Researcher: The target is molybdenum cofactor guanylyltransferase from Fulvivirga: MTTRKNSDLIGIVLMGGNSQRMGKDKSQISYHDIPQYQYLFQLLSKYCSKVYLSCNAQQPTTIESSFPLIKDVNDNAGPLEGIRSAFKVVNKSILTVPCDMPGINDELILQLINSRNSDLDAVYYSDSDGRINPLFAIWESSCIEELNKFKGDSPRQFLRLVKTKVLKASSEALKNINTPDELKSYQDNQG

The starting design is a 64-residue minibinder: SEIERIFDLLQELFASEDDGEKERLQRELERILRESGSRSWSYRLARAFLRHHIRAFRRRKARQ

The two are predicted to dock like this:
């Protein structure tokens, strides 16, 4: 099987911070025998020329700002801050993956990549209920100018301002895990 | 830089489908990281990635 590496596509693992509903850092949960952020880094390495780890500026850390880490520029920003911070470091299109989606796999990533088009600014998924997952997406570098003008913090609102393609996948494939009950339910279903 | 080279090799290791190539890359990474001595976060992260990869690789071989 030929792995397609894209020289103009940079991988971004959105590590985020602690989740109160989970009681621990979502990036450290092991869905696949290793911490989720490591699984996602390994997964993106097959398709992206470089992979960065994006983290929240509010995380207590002795971590210096150095490759492969991107820290958020503004510590009060909402969900778009990781995207903005990534674009300030890289001058290329990005593929972002959040740590709370254990169902992310090769097939879903390849579908995003194969749907890229020079007429589009972003590609992302919607489930059968119409829920979108905007942090699991490809954001073309053409987004940068409009993102710099956008004053909100809602990925959904921003995506209305640019040219997008929406792919469909099952609610099970796109599930976010935000509570211990959801984690247990997911693990039982994988058995 | 050396840290960028280390992560380039790790990405190549993760993307490879050939066990011989994986073992060669693993040995090269072990050598570079041992010789570095750096304690920076990025080097500690690289060591963690390699350690987890080696454990996963050994588990798969043991099940064959």
């Amino acid at each position: 099987m030929t792995t397609r590496k894209n020289s103009d596509l940079i991988g971004i693992v959105l590590m985020g911070g602690n989740s109160q509903r989970m009681g621990k850092d979502k990036s450290q949960i092991s869905y696949h025998d290793i911490p989720q952020y490591q699984y996602l880094f390994q997964l993106l390495s097959k398709y992206c020329s470089k992979v960065y780890l994006s983290c929240n500026a509010q995380q207590p850390t002795t971590i210096e700002s150095s490759f492969p880490l991107i820290k958020d520029v503004n510590d009060n920003a909402g969900p778009l801050e990781g995207i903005r911070s990534a674009f300030k470091v890289v001058n290329k299109s990005i593929l972002t993956v959040p740590c709370d989606m254990p169902g992310i796999n090769d097939e879903l990533i390849l579908q995003l990549i194969n749907s890229r088009n020079s007429d589009l600014d972003a590609v992302y998924y919607s489930d059968s209920d119409g829920r979108i997952n905007p942090l699991f997406a490809i954001w073309e570098s053409s987004c940068i100018e409009e993102l710099n003008k956008f004053k909100g913090d809602s990925p959904r609102q921003f995506l209305r301002l640019v040219k997008t393609k929406v792919l469909k996948a099952s609610s099970e494939a796109l599930k976010n895990i935000n509570t211990p009950d959801e984690l247990k339910s997911y693990q039982d279903n994988q058995g | 830089s050396e840290i960028e080279r280390i992560f380039d090799l790790l990405q190549e290791l993760f993307a490879s489908e050939d066990d011989g190539e994986k073992e060669r890359l693993q040995r090269e990474l072990e050598r570079i990281l041992r010789e570095s001595g750096s304690r920076s976060w990025s080097y500690r992260l690289a060591r963690a990635f390699l350690r987890h990869h080696i454990r996963a690789f050994r588990r798969r071989k043991a099940r064959q």

Where does it sit?

Modeller: Its first and third helices cover the target's helical stretch from Tyr37 to Lys46, plus nearby strands and loops, including Ile63 to Leu69. All structures and outcomes here are predictions, and real binding may differ.

Researcher: Binder Phe14 rests on target Phe41, Gln42 and Ser45, and binder His52 on Pro35 and Gln38. Is a mutant with Phe14 to Ile and His52 to Phe worth pursuing?

Modeller: No, predicted binding is far worse. The pose shifts, Ile14 loses Ser45, Phe52 loses Gln38, and binder Ala15 leaves target Lys46. Either swap could be responsible.

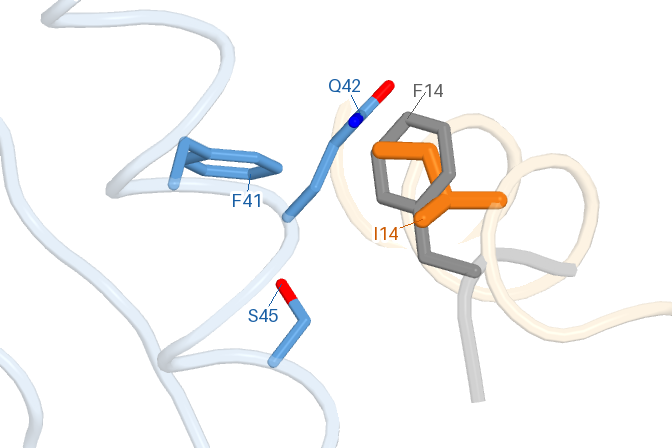
Phe14 to Ile beside target Phe41, Gln42 and Ser45, with the old side chain gray, the new one orange and target residues blue. Only one of the repeated predictions is pictured each time, with dashes for its possible hydrogen bonds; the description keeps to bonds found in a majority of the models.

Researcher: Binder Gln11 touches target Ser45 and Lys50 and hydrogen-bonds to the backbone of Cys48 and Val51. Would Gln11 to Asp, with Phe14 to Leu, bind better or worse than the parent?

Modeller: Much worse, in prediction, with no reliable placement. Asp may be too short for those bonds, though the missing ring could also matter.

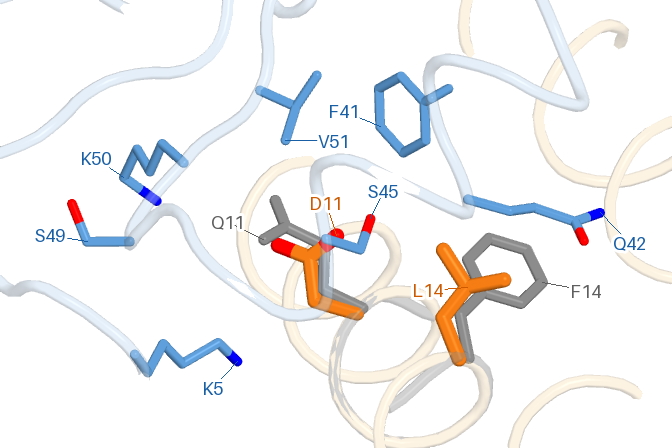
Gln11 to Asp and Phe14 to Leu, overlaid on the parent's pose near target Phe41, Ser45 and Val51.

Researcher: Binder Trp41 lies against target Ile63 and Leu69, and binder Phe49 against Tyr37, Gln38 and Phe41. Hypothetically, would Trp41 to Val with Phe49 to Lys hurt or help?

Modeller: The pair is expected to hurt badly, leaving the binding position uncertain. Two aromatic rings go at once, so their effects can't be separated.

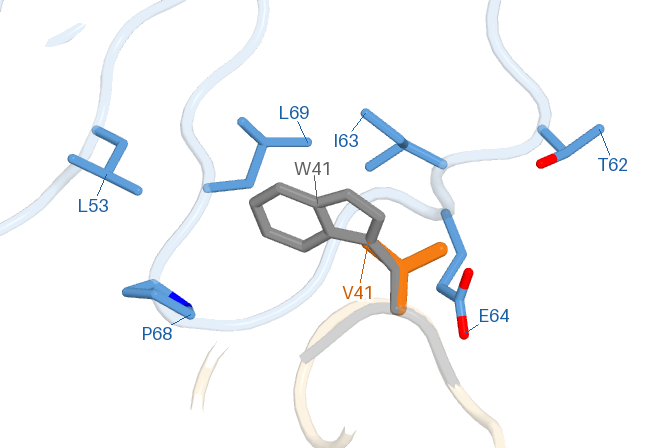
Trp41 to Val, overlaid on the parent's pose near target Ile63 and Leu69.

Researcher: Binder Arg59 only grazes target Asp33. Does Arg59 to His enhance affinity?

Modeller: No, predicted affinity is comparable, so the parent stays. His59 makes no lasting contact, and binder His52 loses target Gln38. Arg59 probably contributes little.

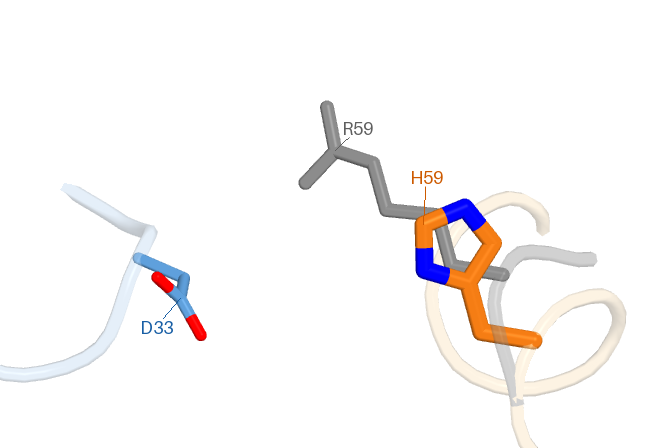
Arg59 to His near target Asp33.

Researcher: What does Phe49 to Lys do alone, replacing the ring against target Tyr37, Gln38 and Phe41?

Modeller: It sharply lowers computed affinity, and no convincing complex emerges. A flexible, charged chain presumably fits poorly between the target's aromatic rings.

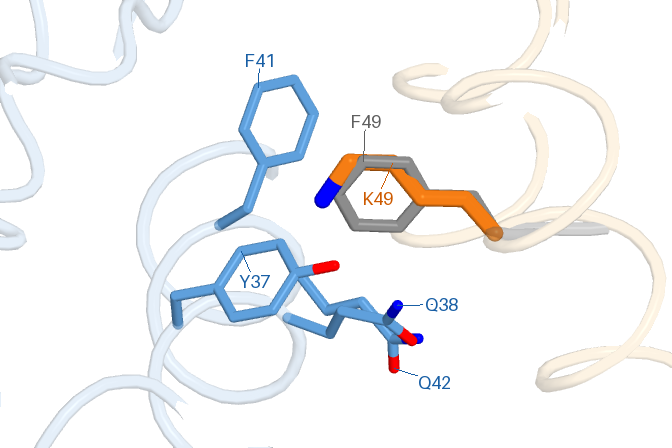
Phe49 to Lys, overlaid on the parent's pose near target Tyr37, Gln38 and Phe41.

Researcher: Binder Asp8 forms a salt bridge with target Lys50. Does Asp8 to Gly, together with Phe49 to Gln, gain or lose affinity?

Modeller: It loses a great deal of predicted affinity and has no dependable pose. Gly removes a charge and can loosen a helix, while Gln lacks a hydrophobic face. Both may contribute.

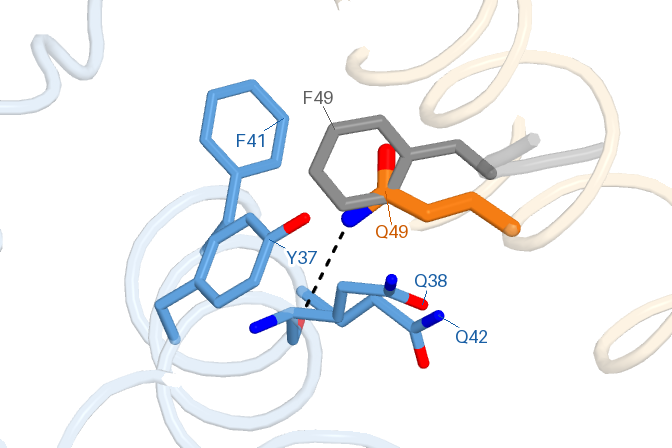
Phe49 to Gln beside target Tyr37, Gln38 and Phe41.

Researcher: Binder Leu45 leans on target Tyr37. Is Leu45 to His worth pursuing, with Gln11 to Lys at the backbone-bonding position?

Modeller: No, modelled binding is far weaker and the placement unclear. Lys cannot both donate and accept hydrogen bonds as Gln does, and His is more polar than Leu, so either might explain it.

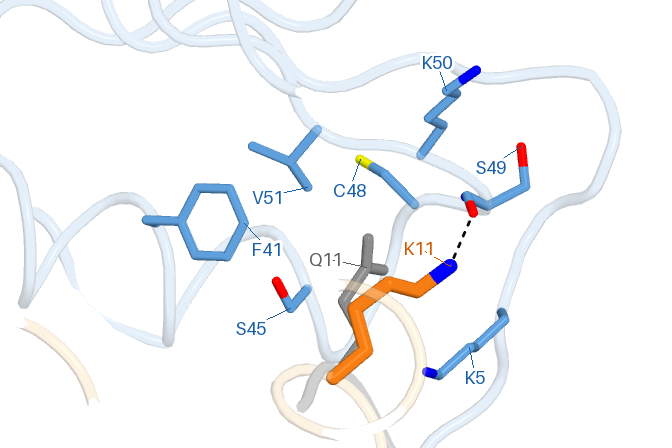
Gln11 to Lys beside target Cys48, Lys50 and Val51.

Researcher: Would Trp41 to Tyr, against target Ile63 and Leu69, bind better or worse?

Modeller: Better, by prediction, and this mutant becomes the parent. Tyr touches the same two residues, so the contacts don't explain the gain. Perhaps the smaller ring fits more comfortably.

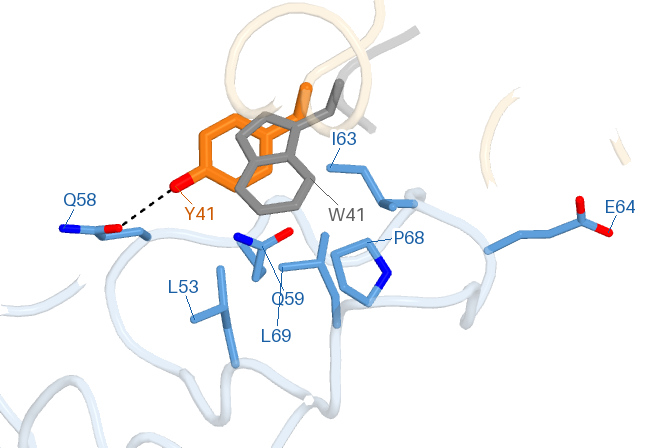
Trp41 to Tyr beside target Ile63 and Leu69.

Researcher: Would Phe49 to Asn, facing target Tyr37, Gln38 and Phe41, make things worse or better?

Modeller: Far worse for predicted binding, without a trustworthy pose. Asn is neutral, which suggests that losing the hydrophobic ring is damaging even without adding charge.

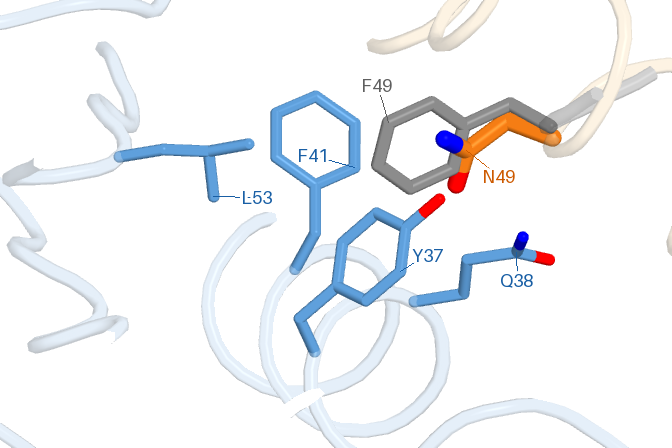
Phe49 to Asn beside target Tyr37, Gln38 and Phe41.

Researcher: Binder Phe7 nestles against target Phe41, Phe67 and Pro68, while binder His53 brushes Gln42. Does Phe7 to Trp with His53 to Tyr enhance affinity?

Modeller: Yes, computed affinity is enhanced, and both swaps carry forward. Each keeps its partners, and binder Glu17 gains a salt bridge to target Arg4. Trp may cover the hydrophobic patch more fully, but its share isn't isolated.

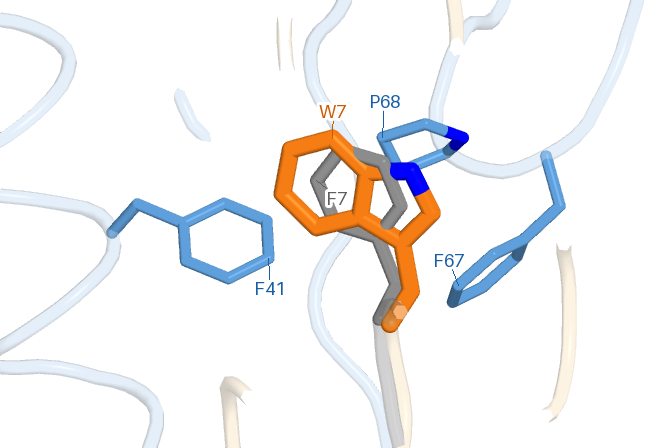
Phe7 to Trp beside target Phe41, Phe67 and Pro68.

Researcher: Binder Glu12 has no stable contact, and binder Ala48 scarcely reaches target Gln38. What do Glu12 to Asp and Ala48 to Glu do?

Modeller: Together they raise predicted affinity, giving a new parent. Glu48 hydrogen-bonds to target Tyr37 and Gln38. Asp12 forms salt bridges with target Arg4 and Lys5, as does binder Asp8. These polar links plausibly outweigh the loss of Glu17's bridge and of Phe49's contact with target Leu53.

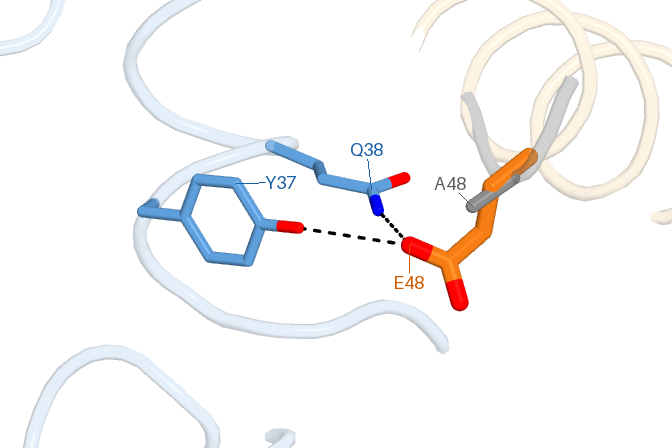
Ala48 to Glu beside target Tyr37 and Gln38.

Researcher: Take Tyr41 to Phe, against target Ile63 and Leu69, plus Phe49 to Lys, against Tyr37, Gln38 and Phe41. Is affinity gained or lost?

Modeller: The prediction is a heavy loss, with no settled placement. Lys49 was enough to cause that earlier, so this says little about Phe at binder position 41.

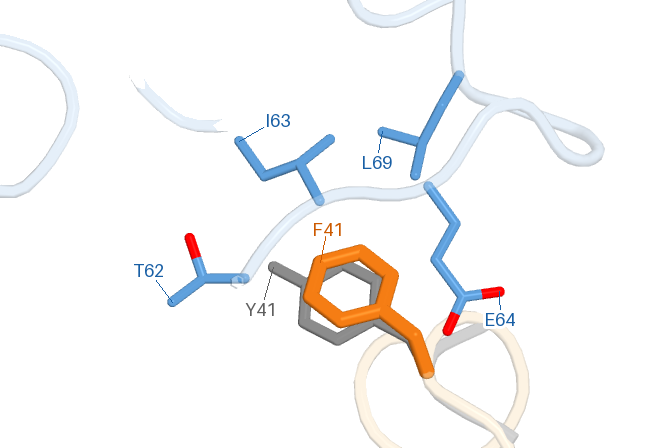
Tyr41 to Phe, overlaid on the parent's pose near target Ile63 and Leu69.

Researcher: Binder Asp8 bridges to target Arg4 and Lys5, and Tyr41 covers Ile63 and Leu69. Is Asp8 to Glu with Tyr41 to Glu worth pursuing?

Modeller: Not for binding, which is predicted to be about unchanged, so the parent stays. Glu8 keeps the Lys5 bridge but drops the one to Arg4. Glu41 leaves Ile63, keeps Leu69 and pairs with target Lys71, perhaps offsetting the lost ring. Binder Leu45 also moves from target Tyr37 to Leu69.

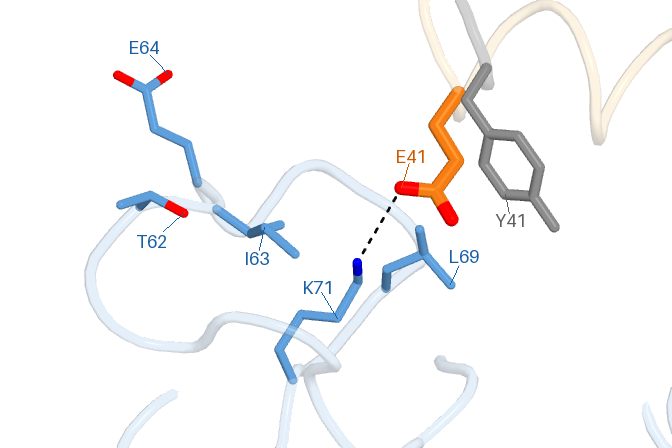
Tyr41 to Glu beside target Ile63, Leu69 and Lys71.

Researcher: Binder Trp7 covers target Phe41, Phe67 and Pro68. Would Trp7 to Val bind better or worse?

Modeller: Far worse, in the prediction. Val keeps Phe67 and Pro68 but loses Phe41, and binder Asp8 loses both salt bridges. Val is probably too small to span the patch, and new contacts along the target's loop don't compensate.

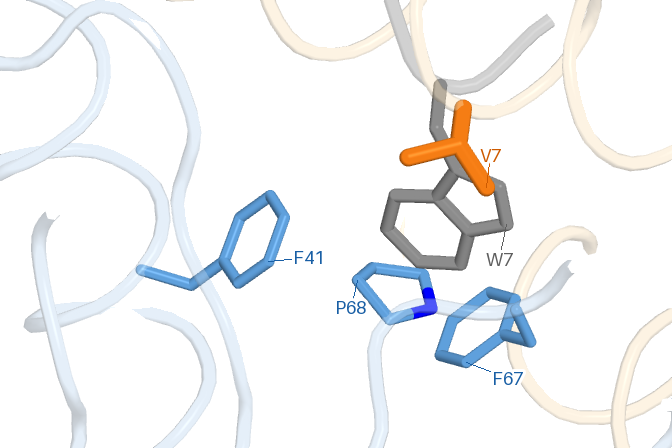
Trp7 to Val beside target Phe41, Phe67 and Pro68.

Researcher: Binder Gln11 now touches target Arg4, Phe41, Ser45 and Lys50 and bonds to Val51's backbone, while Leu45 rests on Tyr37. Would Gln11 to Asn with Leu45 to Gln hurt or help?

Modeller: They greatly weaken predicted binding, leaving the pose unresolved. Asn may fall short of the backbone, and Gln makes a hydrophobic contact polar, but neither is tested alone.

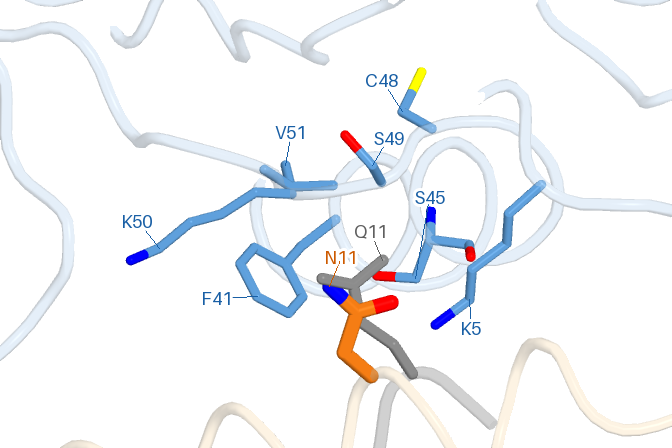
Gln11 to Asn beside target Ser45, Lys50 and Val51.

Researcher: Which design is best overall?

Modeller: The one carrying Phe7 to Trp, Glu12 to Asp, Trp41 to Tyr, Ala48 to Glu and His53 to Tyr: SEIERIWDLLQDLFASEDDGEKERLQRELERILRESGSRSYSYRLAREFLRHYIRAFRRRKARQ

It is predicted to bind far better than the start, with a confidently modelled interface.

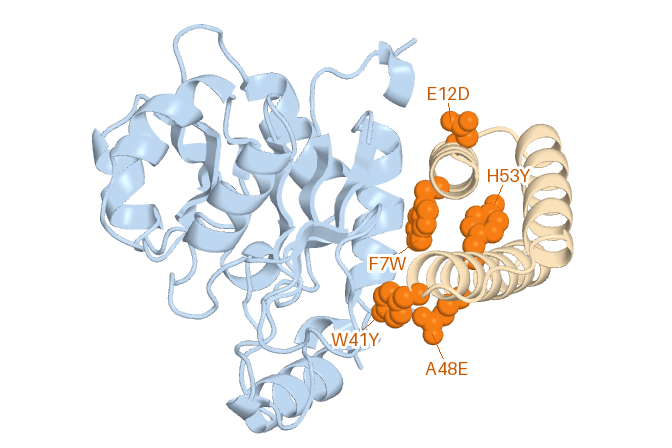
The final complex, with the target pale blue, the binder pale orange and changed side chains as orange spheres.

Researcher: What does this target want from a binder?

Modeller: The predictions favor aromatic rings around target Phe41: a large one at binder position 7, also reaching Phe67 and Pro68, and Phe at 49, also reaching Tyr37. Single swaps argue against Val at 7 and Lys or Asn at 49.

They also favor keeping binder Gln11 for its backbone bond, and Phe14, Leu45 and His52 for packing, though that evidence comes from paired swaps. Around this core, acidic side chains at binder positions 8 and 12 suit target Arg4 and Lys5, and Glu48 suits Tyr37 and Gln38. Binder position 41 prefers Tyr to Trp, yet appears to tolerate Glu, which reaches target Lys71. Above all, avoid shrinking the central rings or replacing them with polar side chains.